# Designing a minibinder against an Acidobacteriota peptidase A2 protein

The target is a peptidase A2 domain-containing protein from Acidobacteriota, possibly just one domain of it.

Target sequence: MAHTFSFRIKHDYDTTKTGITIPVELTDGSNVVQIDAKLDTGASFCIFERAYGEMLGLNVEGGAQALVSTANSTFQAFGHWLTMTALGFQFDVMVYFAADENIRRSVLGRRGFIDQLRLCLIEHDGELYVSKYDDE

Its site combines strands bearing Ala64, Trp81, Met94 and Tyr96 with loops bearing Ser44, Phe45, Arg110 and Arg111. The binder has 80 residues and meets this surface mainly through its first helix.

Starting design: MSKIYVAKFRAIVTDVDGKEKILIEKTVEDSDKKELEDEITYLGGPEISKFYKKNKDDEKYKNRNAYEVIIDSLEEKEIN

Nothing here is measured: structures and binding outcomes alike are computed predictions. Each candidate makes one substitution in the baseline, the best design so far, and is compared with it.

1. Problem: Asp38, in the binder's helix, hydrogen-bonds to target Ser44 and rests against Ser44 and Phe45. Would I regret ordering Asp38 to Glu? Solution: Probably; predicted binding gets worse. The candidate cannot be placed reliably on the target. Glu keeps the charge, so its extra length may be the trouble.

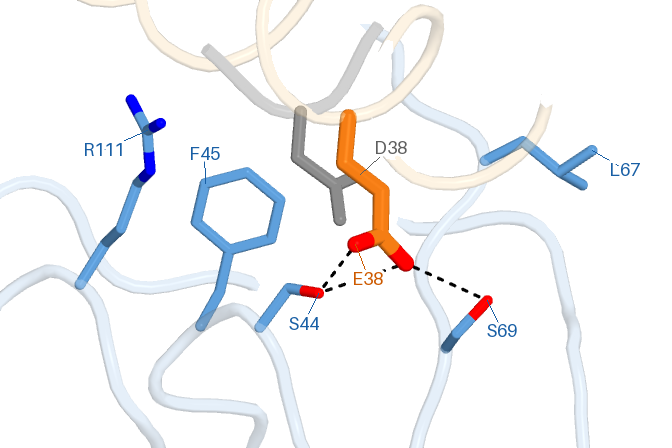
Asp38 to Glu near target Ser44 and Phe45, with the old side chain gray, the new one orange and target residues blue. Dashes in these pictures mark polar contacts in a single prediction; the description keeps to bonds found in a majority of the models.

2. Problem: Binder loop residue Arg64 hydrogen-bonds to the backbone of target Gly62. Can I order Arg64 to Pro without worrying about binding? Solution: No, binding is expected to drop. The new contacts are uncertain, but proline cannot donate a hydrogen bond and may constrain the loop.

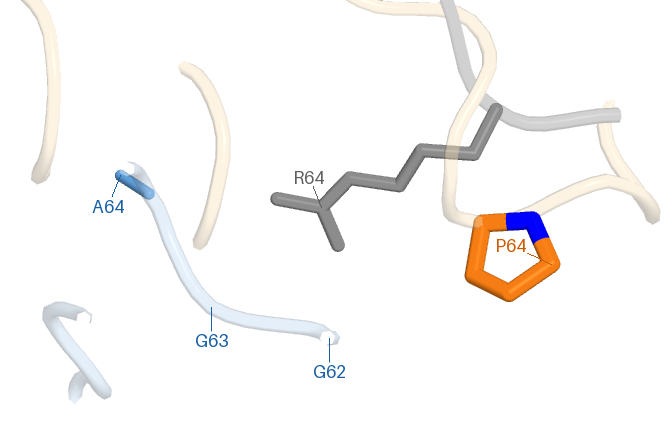
Arg64 to Pro, laid onto the baseline's pose beside target Gly62, Gly63 and Ala64.

3. Problem: Glu39, on the binder's helix, only grazes target Arg111. Does Glu39 to Leu help or hurt? Solution: It hurts predicted binding. No dependable arrangement emerges, though a negative charge near arginine may be useful even without close contact.

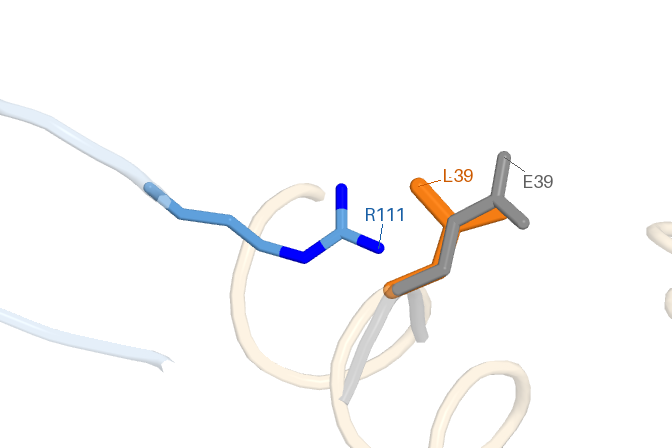
Glu39 to Leu beside target Arg111.

4. Problem: Binder helix residue Ser49 lightly brushes target Ala64, Gly79, Trp81 and Met94. May I ask whether Ser49 to Leu loosens the binder's hold? Solution: Yes, the modelled hold is reduced. Its placement is unclear, but leucine may be too bulky for this largely nonpolar spot.

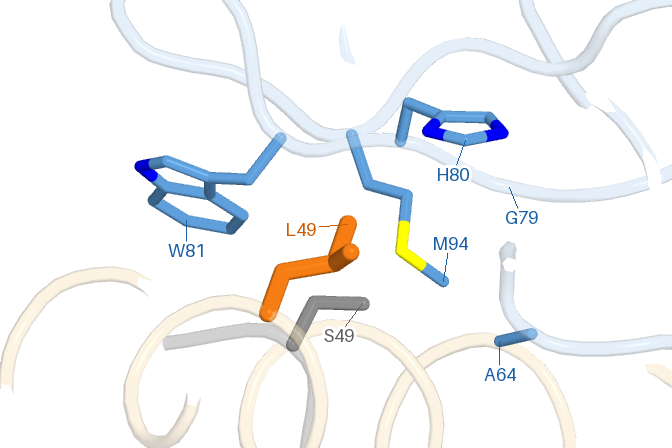
Ser49 to Leu among target Ala64, Gly79, His80, Trp81 and Met94.

5. Problem: Binder Lys50 lies against target Trp81. Is Lys50 to Pro a gain-of-affinity substitution? Solution: No, it reduces predicted affinity. The complex is poorly defined. Proline plausibly disturbs the helix while removing the long side chain that meets the aromatic ring.

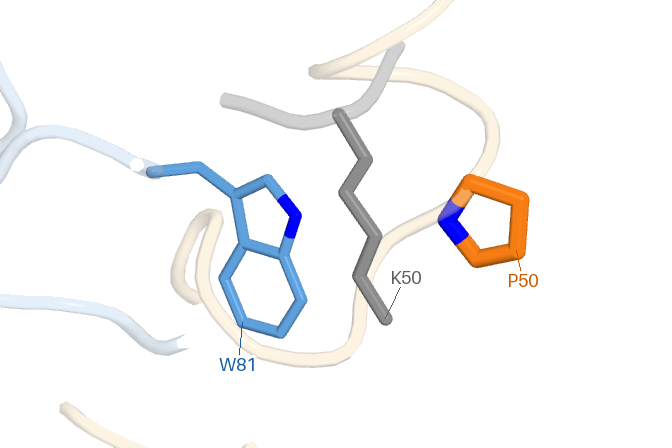
Lys50 to Pro, overlaid on the baseline's pose beside target Trp81.

6. Problem: Gly45, in the binder's helix, just reaches target Ala64 and Met94. Does Gly45 to Ser leave affinity intact? Solution: No, computed affinity drops. Serine's contacts are uncertain, but the helix may pass too close to the target to fit even a small polar side chain.

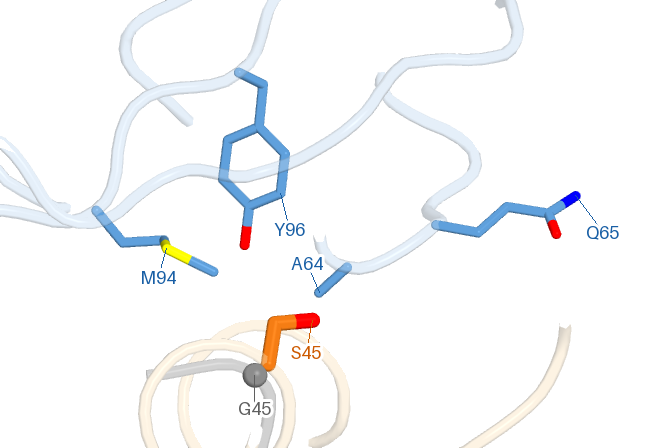
Gly45 to Ser near target Ala64, Gln65, Met94 and Tyr96.

7. Problem: Binder Glu39 makes only glancing contact with target Arg111. Is Glu39 to Tyr something I'd regret ordering? Solution: Probably; modelled binding gets worse. There is no trustworthy geometry to inspect. Tyrosine and leucine both remove the negative charge, suggesting a shared cause.

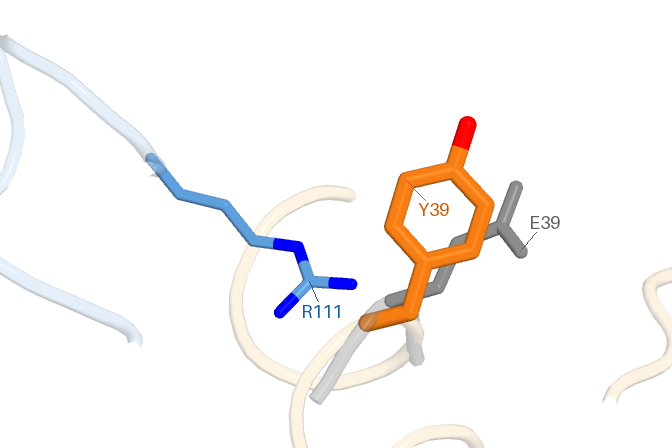
Glu39 to Tyr beside target Arg111.

8. Problem: Binder Asp38 sits against target Phe45 and hydrogen-bonds to Ser44. Can I order Asp38 to Leu without losing binding? Solution: No, predicted binding falls. The fit is unresolved, but leucine, though similarly branched, has no side-chain oxygen for that hydrogen bond, which may explain the loss.

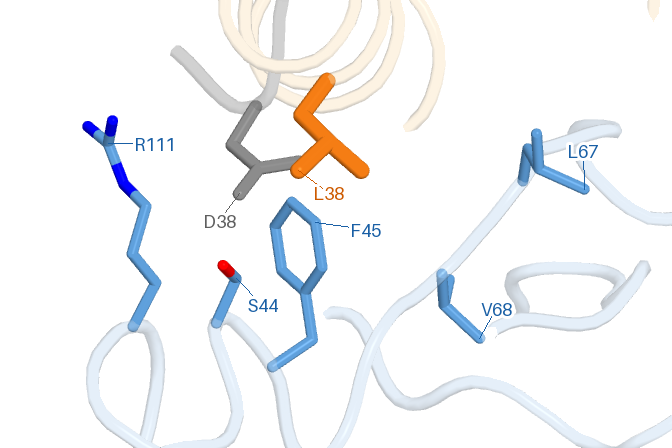
Asp38 to Leu near target Ser44, Phe45 and Arg111.

9. Problem: Tyr42, on the binder's helix, nestles against target Phe45, Arg111 and Gly112. Does Tyr42 to Asp help or hurt? Solution: It hurts, by prediction. The candidate finds no convincing placement. A short acid probably cannot replace the ring's broad contact, even with an arginine nearby.

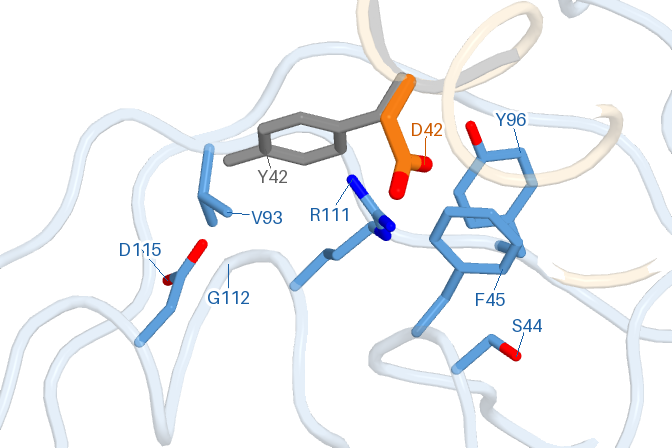
Tyr42 to Asp, laid onto the baseline's pose near target Phe45, Tyr96, Arg111 and Gly112.

10. Problem: Binder helix residue Lys34 skims target Ser44 and Ser69. If you don't mind my asking, does Lys34 to Asn weaken the hold? Solution: No, the predicted hold is about the same, and the baseline stays. Asparagine makes no consistent target contact, suggesting that this position contributes little.

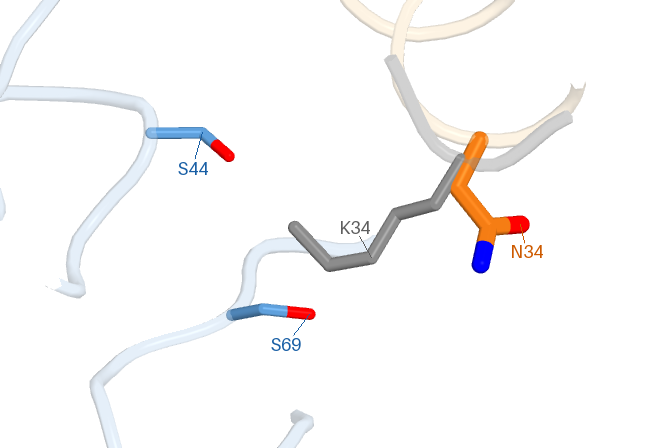
Lys34 to Asn near target Ser44 and Ser69.

11. Problem: Lys53, in the binder's helix, has faint contact with target Asp28 and Trp81. Does Lys53 to Gln gain affinity? Solution: No, computed affinity is roughly unchanged, so the baseline keeps lysine. The charge may be dispensable, although the candidate's position on the target is too uncertain to show why.

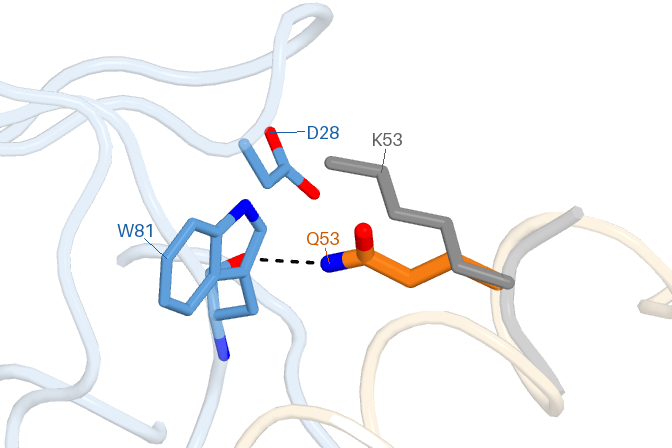
Lys53 to Gln near target Asp28 and Trp81.

12. Problem: Binder helix residue Tyr52 has no lasting contact with the target. Does Tyr52 to Phe leave affinity intact? Solution: No, predicted affinity drops. The binding geometry is uncertain, and contacts do not explain the result. The lost hydroxyl might support the binder's own fold.

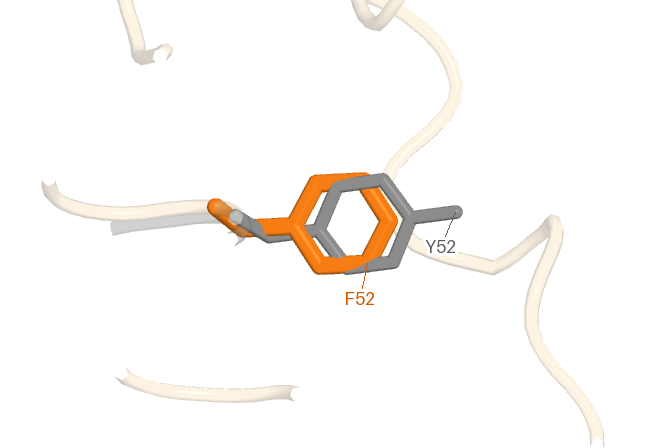
Tyr52 to Phe, overlaid on the baseline's pose, with no target residue close enough to draw.

13. Problem: Binder Asp38 contacts target Phe45 and hydrogen-bonds to Ser44. Would I regret ordering Asp38 to Gln? Solution: Probably; binding is predicted to worsen. No reliable complex emerges. With Glu and Leu also disfavored, the position seems to need both short reach and an acidic group.

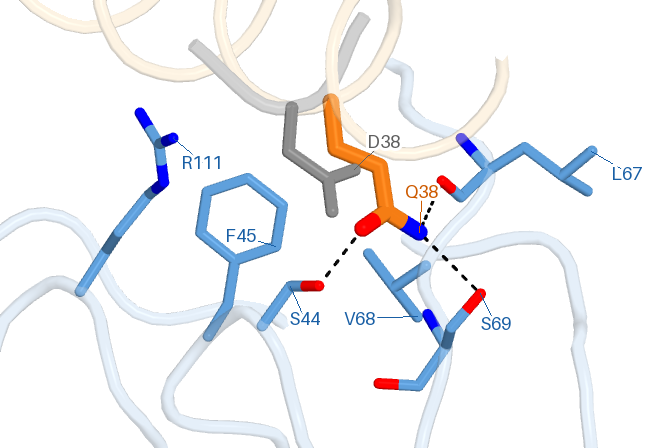
Asp38 to Gln near target Ser44, Phe45 and Arg111.

14. Problem: Binder Lys50 leans on target Trp81. Can I order Lys50 to Glu without worry? Solution: No, binding is expected to drop. The new contacts cannot be assigned with confidence. Like proline, glutamate lacks lysine's long chain and positive charge, either of which may suit tryptophan's ring.

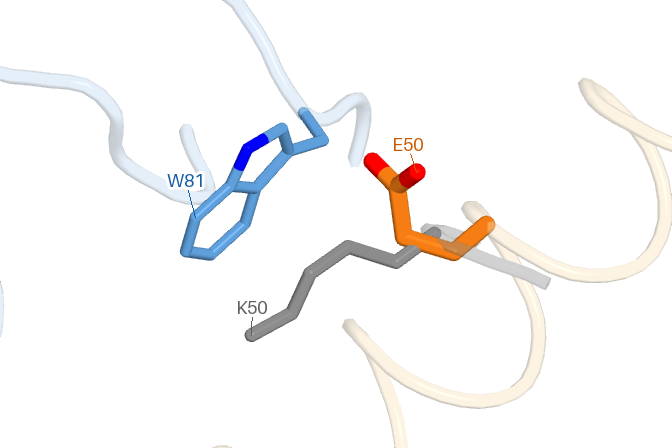
Lys50 to Glu beside target Trp81.

15. Problem: Binder Ser49 grazes target Ala64, Gly79, Trp81 and Met94. Does Ser49 to Ala help or hurt? Solution: It helps predicted binding, and this candidate becomes the baseline. Ala49 settles against target Trp81, while binder Glu39 gains a salt bridge to target Arg111. Given the leucine result, the likely preference is for a side chain both nonpolar and small. Alanine may also steady the helix.

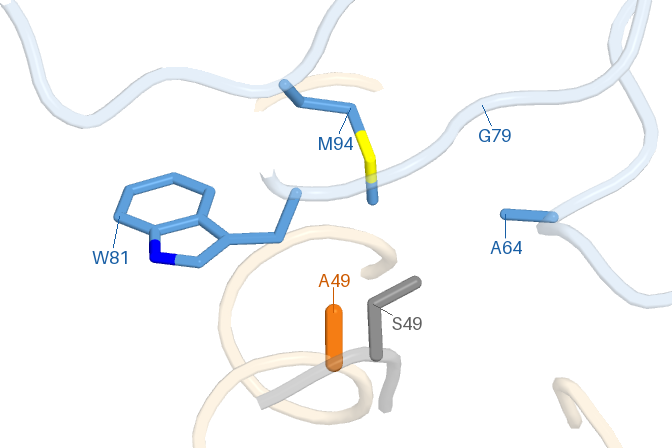
Ser49 to Ala among target Ala64, Gly79, Trp81 and Met94.

16. Problem: Pro46, within the binder's helix, rests on target Trp81 and Met94. May I ask whether Pro46 to Glu reduces the hold? Solution: No, the modelled hold becomes far firmer, and Glu46 joins Ala49 in the baseline. Glutamate touches the same target residues as proline. Binder Ile48 now meets target Ala64, and binder Ala49 adds target His80 and Met94, while binder Tyr67 loses contact with target Gly63. Glu46 forms no salt bridge with the target, so the benefit may come from removing proline and letting the helix sit more snugly.

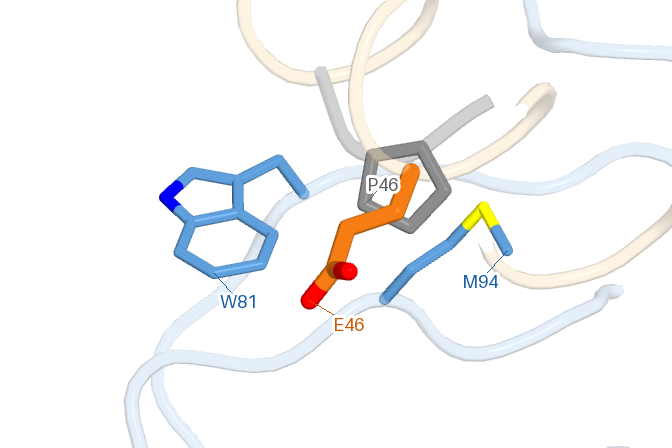
Pro46 to Glu beside target Trp81 and Met94.

17. Problem: In this baseline, binder Asp38 still hydrogen-bonds to target Ser44 and lies against Ser44 and Phe45. Is Asp38 to Gln a gain-of-affinity substitution here? Solution: No, predicted affinity falls sharply, and Asp38 stays. Glutamine keeps the hydrogen bond but loses the close packing. Binder Glu35 loses its salt bridge and backbone hydrogen bond to target Arg111, and binder Thr41 parts from target Phe45. The longer, neutral side chain probably unsettles this whole stretch of the interface.

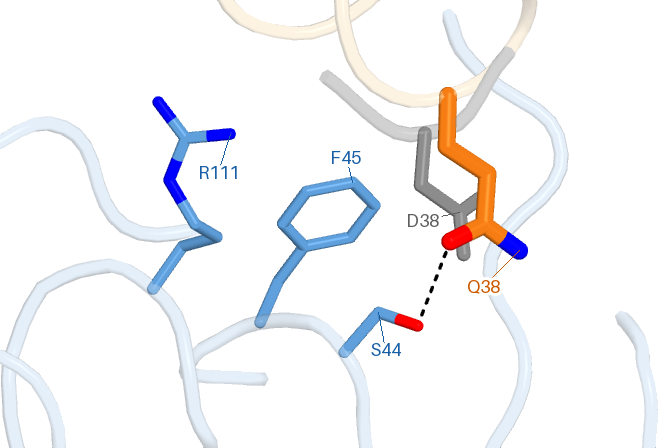
Asp38 to Gln beside target Ser44, Phe45 and Arg111.

The best design carries Ser49 to Ala and Pro46 to Glu. It is predicted to bind far better than the start, and its interface is modelled with confidence.

Final design: MSKIYVAKFRAIVTDVDGKEKILIEKTVEDSDKKELEDEITYLGGEEIAKFYKKNKDDEKYKNRNAYEVIIDSLEEKEIN

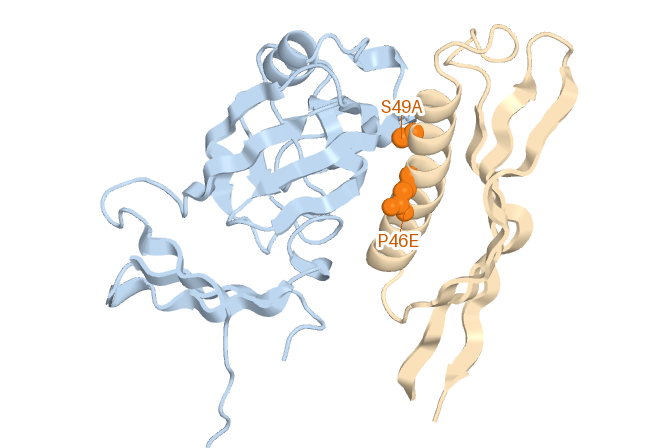
The whole final complex, with the target pale blue, the binder pale orange and the changed side chains, Glu46 and Ala49, as orange spheres.

So what does this target want? The predictions favor a helix spanning its loops and its nonpolar strand surface. Facing the loops, the binder needs acids: Glu35 pairs with target Arg110 and Arg111, Glu39 with target Arg111, and the short Asp38 fits target Ser44 and Phe45. Binder Thr41 also meets Phe45, while the large ring of binder Tyr42 covers target Phe45, Met94, Tyr96 and Arg111.

Along the strands, the predictions favor glycine at binder position 45, glutamate over proline at 46, a small nonpolar alanine at 49 and lysine at 50, the last three all against target Trp81. Binder Ile48 adds contact with target Ala64, and binder Lys53, Arg64 and Tyr67 hydrogen-bond to the target backbone at Asp28, Gly62 and Gln65, respectively.

In the binder, the predictions argue against proline at 46, 50 or 64, added bulk at 45 or 49, lengthening or neutralizing Asp38, and removing the charge of Glu39. They also disfavor an acid at 42 or 50 and the loss of the Tyr52 hydroxyl.